Q: What is the target?

A: Isomaltosyltransferase (ctsY) from Sporosarcina globispora, possibly just one domain. The site is a patch of loops and neighbouring strands.

Q: Here are the target and the starting antibody Fv, numbered sequentially along each chain.

Target: VEYEAEFGVQSGVSTNTNHAGYTGTGFVDGFETLGDNVAFDVSVKAAGTYTMKVRYSSGAGNGSRAIYVNNTKVTDLALPQTTSWDTWGTATFSVSLSTGLNTVKVSYDGTSSLGINFDNIAIV

Antibody: VH: QVQLQESGPGLVKPSETLSLTCTVSGFSISSYYVHWVRQAPGKGLEWLGVIWSSGRTDYNTPFTSRLTISVDTSKNQFSLKLSSVTAADTAVYYCAREWYGYSYGPFDYWGQGTLVTVSS VL: EIVLTQSPDFQSVTPKEKVTITCRASQSIGSNIHWYQQKPDQSPKLLIKRASQSISGIPSRFSGSGSGTDFTLTINSLEAEDAATYYCHQSYKWPLTFGQGTKLEIK

The predicted pose of the binder on its target:
């Protein structure tokens, strides 16, 4: 199931369309201040380990974003440089989710780096 | 304190190469991107290009064959070289820092600018 | 390339009046417009980003509005120190471009 960043709950960030190749109606940029994030309500039928995929563009260099599940930080996800701002990469990691509703955040925190363009997440 | 300061020769002969440096302080050159912008006397602003952390550059179309933007991280310096200059290249040249967190965004800090006159 | 057309080119204004400057883009750019003030012999100064977002340290009399192709910079109660040239700037698409400028002078 894919969750478009522009339809997530945005805090301190905004939707933009100034680069090609995004899915849906846009992507999110403006991760400029600690705590800026996009949050998603992710519902799963069973507690367990899921694969999270983050689609992003990082045309200036290697970036990173913090991932929170239910207000607990679970990783600092590396977002390797993409060849341009019009090319998109996918970063993948394993995430533990509880039965029912989980709040998943892609956040700029004290260990995050660079501006990146955030397109969507997928939980598999 | 964020500072950007342009420097270089104020007079360049036609057909030669214009060469400028922008020395920066008060921010990490690995996290921010510096653009070059020029302004002919009495005229508006013209974007020239940018260099990203990776070393990749984006140049405005008329300048793609003549412009080289580079960075020396050990000196906190950005450089601009514009070859084969003519009188049309007479302008004040600025370096400007892109607002953090954007990919093509506004410029929050500018240098004071340096006038380059192309004349024989 | 995206052309930004400002209006007016020049305006003679009285202190305390409301002043409106427009910027029209040749294609839709969302909110990817920024406004700068440039006083004589000075470098540009960022006033407004992303059409309407305020900048710390900029007087609250400056505001921006618009989306798509039509954008406005408003100076709600003009002060004498606001005499300057104002530029809009798009960051939607390479190459980045500026409007031709609007010069405000005090009557």
């Amino acid at each position: 199931v894919e969750y478009e960043a522009e339809f997530g709950v945005q805090s301190g960030v905004s939707t933009n369309t100034n680069h090609a190749g995004y899915t849906g109606t846009g992507f999110v940029d403006g991760f400029e201040t600690l705590g800026d994030n996009v949050a998603f309500d992710v519902s799963v039928k069973a507690a367990g380990t899921y694969t999270m995929k983050v689609r992003y563009s990082s045309g200036a260099g290697n970036g990173s974003r913090a991932i929170y599940v239910n207000n607990t930080k679970v990783t600092d996800l590396a977002l390797p440089q993409t060849t341009s701002w019009d090319t998109w990469g996918t970063a993948t990691f394993s995430v533990s989710l509880s039965t029912g509703l989980n709040t998943v955040k892609v956040s700029y925190d004290g260990t995050s780096s660079l501006g990146i363009n955030f397109d969507n997440i997928a939980i598999v | 304190q964020v500072q950007l300061q342009e420097s270089g020769p104020g007079l360049v002969k036609p057909s030669e190469t214009l060469s400028l440096t922008c020395t920066v302080s008060g921010f990490s050159i690995s996290s921010y991107y510096v653009h070059w912008v020029r302004q002919a006397p009495g005229k508006g602003l013209e974007w020239l290009g940018v260099i990203w952390s990776s070393g990749r550059t984006d140049y405005n179309t008329p300048f793609t064959s003549r412009l080289t933007i580079s960075v020396d991280t050990s000196k906190n310096q950005f450089s601009l070289k514009l070859s084969s200059v003519t009188a049309a290249d007479t302008a004040v040249y600025y370096c400007a820092r892109e607002w953090y967190g954007y990919s093509y965004g506004p410029f929050d800090y500018w240098g004071q600018g340096t006038l380059v006159t192309v004349s024989s | 390339e995206i052309v930004l057309t400002q209006s007016p080119d020049f305006q003679s204004v009285t202190p305390k009046e409301k002043v409106t400057i427009t910027c029209r883009a040749s294609q839709s750019i969302g909110s990817n417009i920024h406004w700068y003030q440039q006083k004589p012999d000075q470098s540009p100064k960022l006033l407004i980003k992303r059409a309407s977002q305020s900048i710390s340290g900029i007087p609250s009399r400056f505001s921006g509005s618009g989306s798509g192709t039509d954008f406005t910079l408003t100076i709600n109660s003009l002060e004498a120190e606001d005499a300057a040239t104002y530029y809009c700037h798009q960051s939607y698409k390479w190459p980045l471009t500026f409007g031709q400028g609007t010069k405000l002078e005090i009557k």

Where do they meet?

A: All structures and outcomes here are computed, not measured, and real binding may differ. Heavy CDR-H2 sits against target Ala60 and Gln81, while CDR-H3 reaches target His19, Glu32, Trp85 and Leu114. The light chain's contacts include target Asn16 and Asn18.

Q: State how heavy p.Ser103Thr + light p.Tyr92Thr alters the interaction.

A: The predicted interaction is diminished, so the starting design remains the current lead. In CDR-H3, Thr103 still rests on target Trp85 but loses serine's side-chain hydrogen bonds to target His19 and Asn117. Its extra methyl may fit poorly, though the smaller light residue 92, still against target Asn18, could also be responsible.

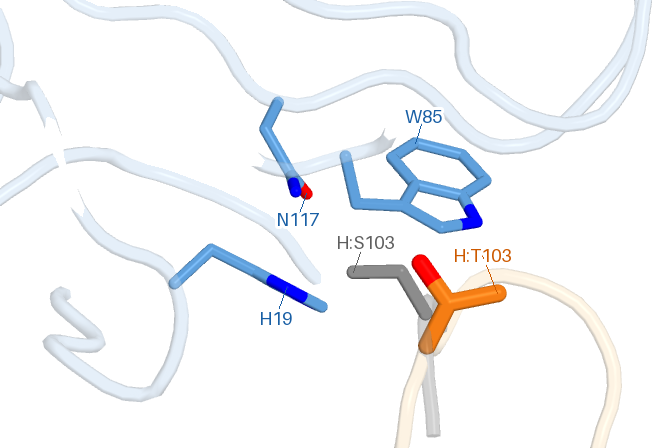
Heavy p.Ser103Thr, old side chain gray and new orange, with target His19, Trp85 and Asn117 in blue. Each close-up shows one of several predicted models, with close polar atoms joined by dashes; only those that persist from model to model count as bonds in the text.

Q: Any binding benefit from heavy p.Ser30Thr + heavy p.Ser53Thr + light p.Lys93Asn?

A: Yes, a predicted benefit, and this becomes the current lead. Heavy Thr53 keeps the backbone pairing with target Ala60 and adds another hydrogen bond to that backbone. This may explain the gain, but no substitution is isolated. Heavy 30 still only grazes target Leu114, and light 93 makes no lasting contact.

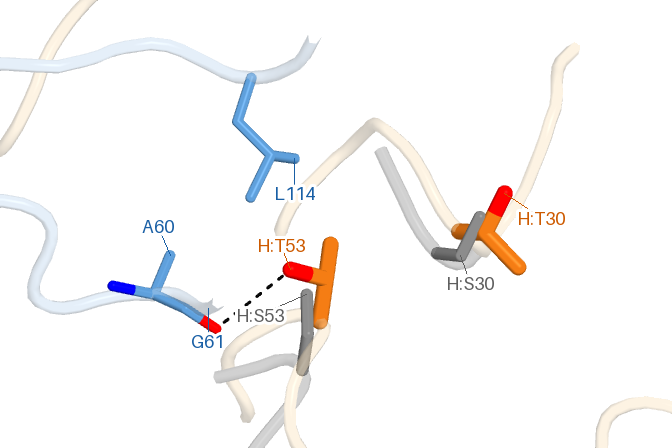
Heavy p.Ser53Thr + p.Ser30Thr with target Ala60, Gly61 and Leu114.

Q: After heavy p.Gly105Ala + light p.Asn93Lys, does the antibody bind more or less avidly?

A: Far less avidly, the prediction suggests, so both are dropped. Neither position has a steady contact beforehand, and the new complex cannot be placed reliably, so contacts offer no explanation. CDR-H3 may need glycine's flexibility.

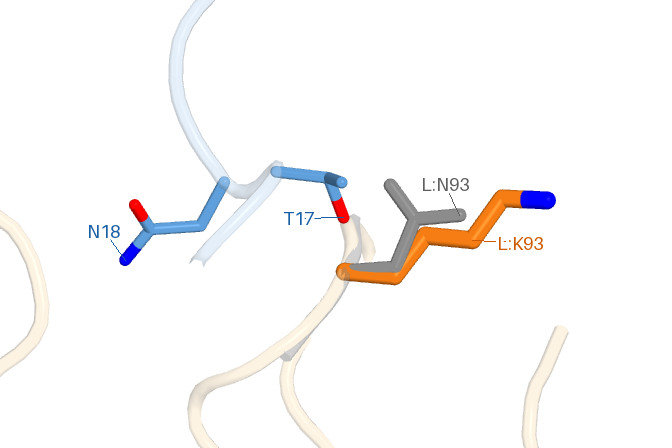
Light p.Asn93Lys with target Thr17 and Asn18, the old binder overlaid on the new pose.

Q: So if I introduce heavy p.Thr30Tyr + light p.Asn93Lys, does binding go down?

A: Yes, predicted binding drops sharply, and the current lead stays. A bulky ring may not fit where heavy Thr30 brushes target Leu114, but the new pose is too uncertain to tell.

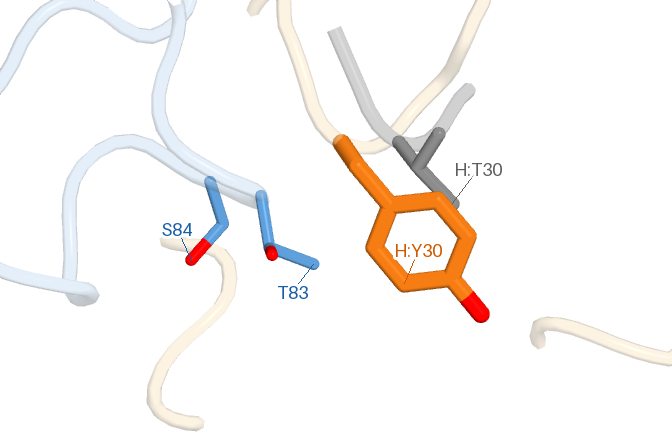
Heavy p.Thr30Tyr with target Thr83 and Ser84, the old binder overlaid on the new pose.

Q: Gain, loss or no change from light p.Gly30Ser + p.Ile33Leu + p.Asn93Lys?

A: No appreciable change is predicted, and none is kept. Light Ser30 skims target Thr17, while the other two make no stable contact. Light Lys93 is tolerated here, which suggests the heavy substitutions drive the two sharp drops.

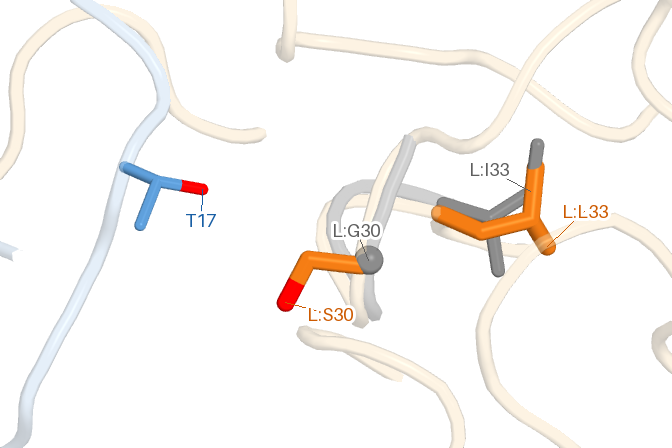
Light p.Gly30Ser + p.Ile33Leu with target Thr17.

Q: How would heavy p.Ser54Thr + light p.Asn93Lys change the interaction?

A: It would be expected to weaken it, so neither is kept. In CDR-H2, Thr54 presses against target Gln81 and still hydrogen-bonds to it, but loses one of serine's two bonds to the target Ala60 backbone. Branching may turn the hydroxyl away. Light 93 remains out of steady contact.

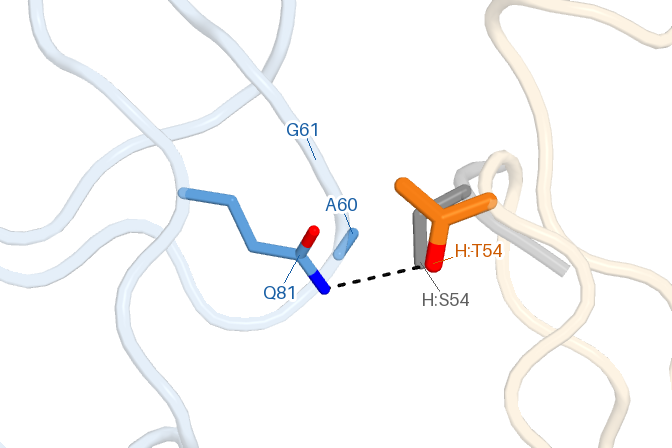
Heavy p.Ser54Thr with target Ala60, Gly61 and Gln81.

Q: State how heavy p.Arg56Gln with light p.Ile33Leu + p.Asn93Ser + p.Trp94Arg alters the interaction.

A: The modelled interaction is slightly enhanced, and all four enter the current lead. Heavy 56 trades a hydrogen bond to the target Gly59 backbone for one to target Gln81, a natural partner for another amide. Light Arg94 just reaches target Asp86, and light 33 and 93 hold no contact. The credit cannot be divided.

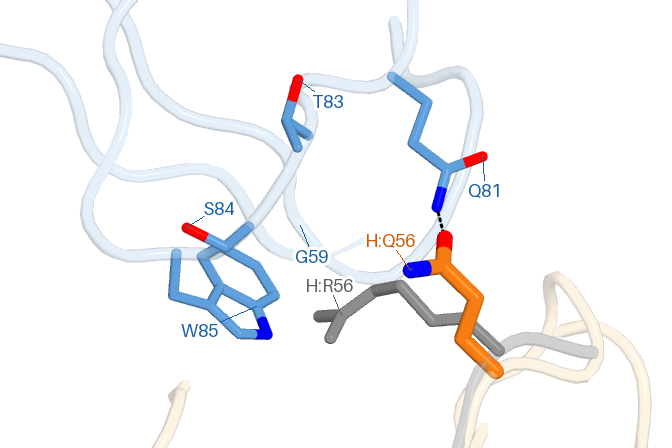
Heavy p.Arg56Gln with target Gly59 and Gln81.

Q: Any binding benefit from heavy p.Gln56Arg + p.Glu98Gln + p.Ser103Ala?

A: None. The set is a predicted liability and is dropped. Heavy Ala103 lies against target His19 and Trp85 but loses a backbone hydrogen bond to His19, and heavy Trp52 and Tyr104 lose packing on that pair. Serine may help organise this patch. However, heavy Arg56 also shifts to the backbone of target Gly59 and Thr83. Heavy 98 has no steady contact.

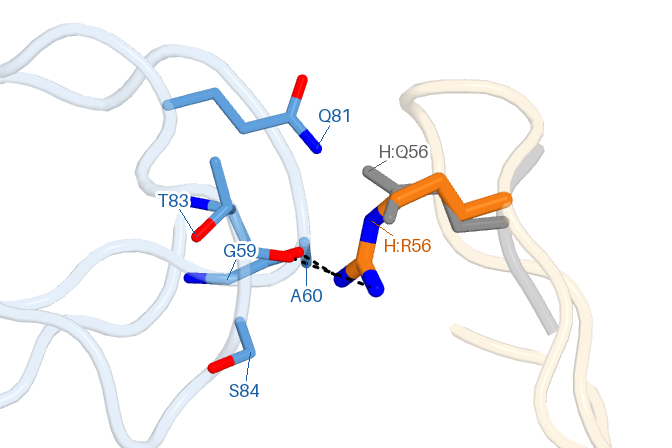
Heavy p.Gln56Arg with target Gly59, Gln81 and Thr83.

Q: After heavy p.Gln56Arg + light p.Gly30Lys, is binding more or less avid?

A: Much less avid, by prediction, so the current lead stands. No trustworthy pose emerges to explain it. Light Gly30 has no steady contact, but a long, charged lysine might disturb CDR-L1.

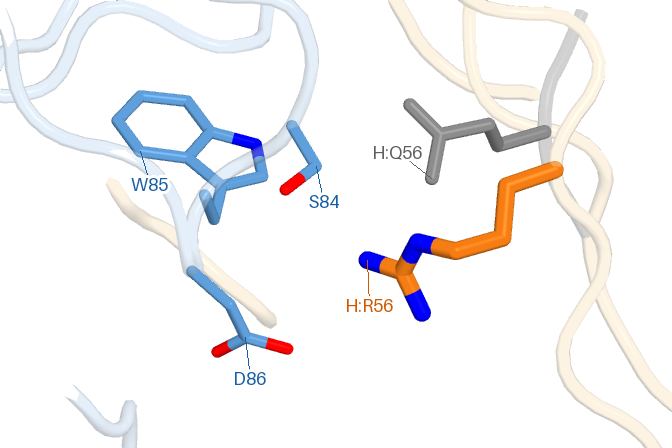
Heavy p.Gln56Arg with target Ser84, Trp85 and Asp86, the old binder overlaid on the new pose.

Q: If I introduce heavy p.Gln56Arg + light p.Ser93Asn, does binding go down?

A: No, predicted binding holds about steady, and the current lead is unchanged. Heavy Arg56 swaps target Gln81 for the Gly59 backbone, while light 93 stays uninvolved. Arginine alone therefore seems unlikely to explain the previous collapse.

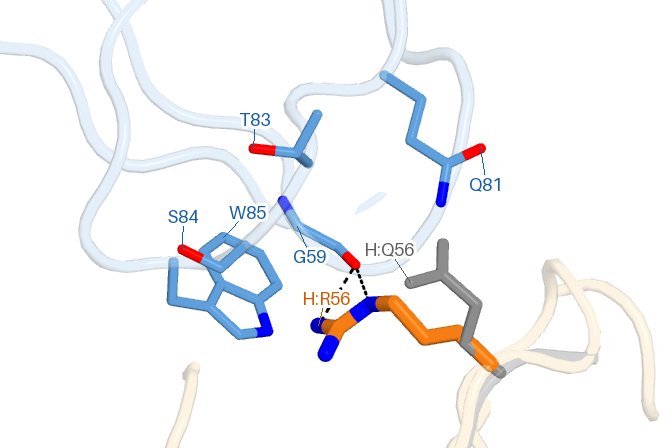
Heavy p.Gln56Arg with target Gly59 and Gln81.

Q: Gain, loss or no change from heavy p.Gln56Arg + light p.Asn32Asp?

A: A predicted loss, so the pair is set aside. In CDR-L1, Asp32 keeps asparagine's hydrogen bond to target Asn16 and its contact with Asn18. Heavy Arg56 again turns to target Gly59, and heavy Tyr104 loses a backbone bond to target Asn18. These shifts leave the cause unclear.

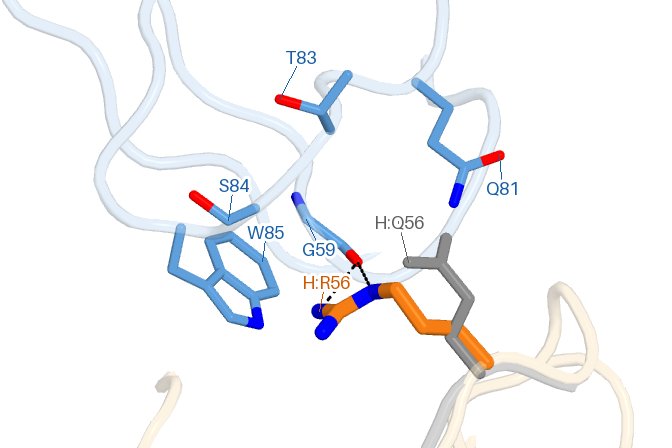
Heavy p.Gln56Arg with target Gly59, Gln81 and Trp85.

Q: How would heavy p.Gln56Arg + heavy p.Glu98Gln + light p.Asn32His change the interaction?

A: It likely wouldn't change it, according to the prediction, and none is adopted. Light His32 preserves the hydrogen bond to target Asn16 but no longer leans on Asn18. That target asparagine gains a backbone partner in light Tyr92 and loses one in heavy Tyr104, so the changes may offset each other.

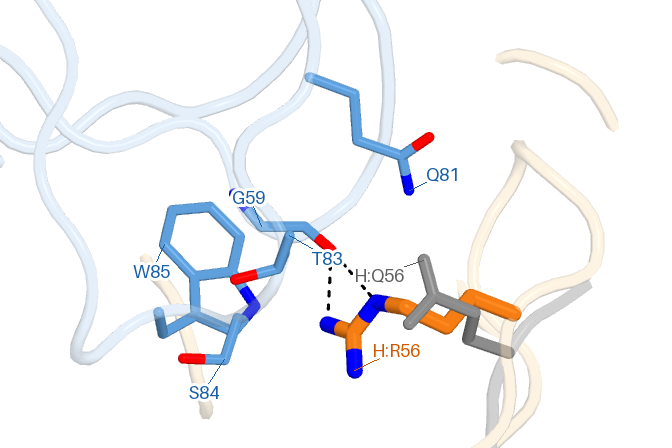
Heavy p.Gln56Arg with target Gly59, Gln81 and Ser84.

Q: State how heavy p.Val34Met + p.Gln56Arg + p.Glu98Gln alters the interaction.

A: The computed interaction is slightly enhanced, making this the current lead. Heavy Arg56 bonds to target Gly59, while heavy Met34 and Gln98 make no steady contact and may act indirectly. Heavy Tyr33, Thr53 and Ser103 gain packing on target Trp85, Leu114 and His19 respectively, although CDR-H3 loses backbone bonds to target Asn18 and His19.

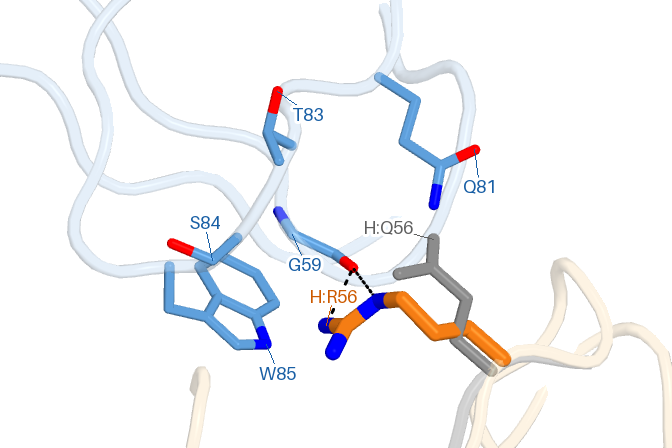
Heavy p.Gln56Arg with target Gly59, Gln81 and Trp85.

Q: Any binding benefit from heavy p.Met34Val + heavy p.Arg56Gln + light p.Asn32Asp?

A: Yes, a predicted benefit, and all three are carried forward. Heavy Gln56 leaves target Gly59 and hydrogen-bonds to both Gln81 and the Thr83 backbone, plausibly because an amide can donate and accept. Heavy Thr53 regains its backbone pairing with target Ala60, and light Asp32 holds target Asn16. Since that aspartate also appears in a poorer design, its effect may depend on context.

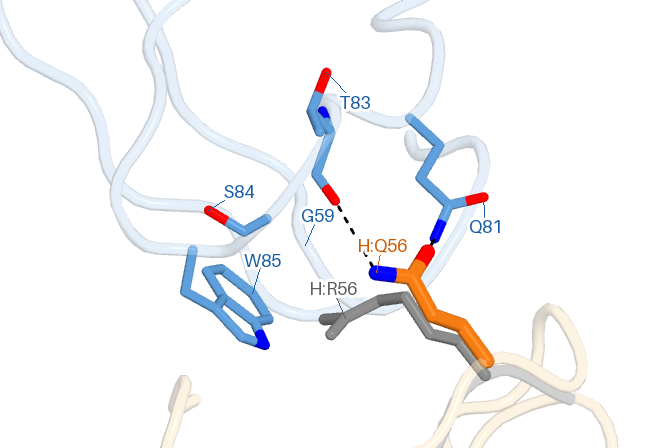
Heavy p.Arg56Gln with target Gly59, Gln81 and Thr83.

Q: After heavy p.Gln56Arg alone, is binding more or less avid?

A: Slightly less avid, the prediction suggests, so glutamine stays. Arginine bonds to the target Gly59 backbone and lies against Ser84, but gives up Gln81 and Thr83. This isolates a modest preference for glutamine in this background.

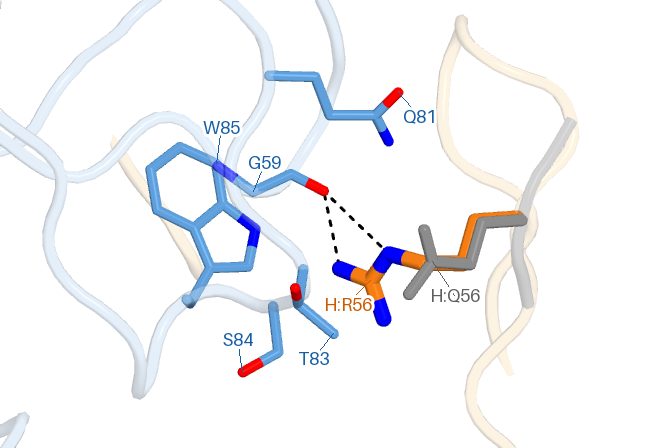
Heavy p.Gln56Arg with target Gly59, Gln81, Thr83 and Ser84.

Q: Which design is best overall?

A: The one carrying heavy p.Ser30Thr + p.Ser53Thr + p.Arg56Gln + p.Glu98Gln and light p.Asn32Asp + p.Ile33Leu + p.Lys93Ser + p.Trp94Arg. It is predicted to be far better than the start, with a confidently modelled interface.

Its sequence: VH: QVQLQESGPGLVKPSETLSLTCTVSGFSITSYYVHWVRQAPGKGLEWLGVIWTSGQTDYNTPFTSRLTISVDTSKNQFSLKLSSVTAADTAVYYCARQWYGYSYGPFDYWGQGTLVTVSS VL: EIVLTQSPDFQSVTPKEKVTITCRASQSIGSDLHWYQQKPDQSPKLLIKRASQSISGIPSRFSGSGSGTDFTLTINSLEAEDAATYYCHQSYSRPLTFGQGTKLEIK

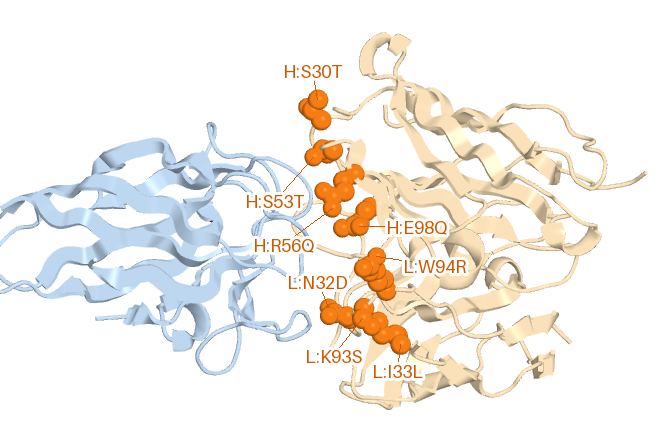
The final complex, target pale blue and binder pale orange, with side chains that differ from the start as orange spheres.

Q: What does this target want from a binder?

A: The predictions favor designs built on an aromatic CDR-H3, though its rings are never varied here. Heavy Trp99, Tyr100 and Tyr102 gather around target Glu32, which also forms a salt bridge with light Lys49. Heavy Tyr33 and Trp52 cover target Ala60.

Around that core, they favor small hydroxyl side chains: heavy Thr53 and Ser54 for the target Ala60 backbone, and heavy Ser103 beside target His19 and Trp85. They mildly prefer an amide at heavy 56 for target Gln81 and Thr83, and retain a hydrogen-bonding side chain at light 32 for target Asn16.

They disfavor designs with threonine at heavy 54, threonine or alanine at heavy 103, tyrosine at heavy 30, alanine at heavy 105 or lysine at light 30, although each appears only alongside other substitutions.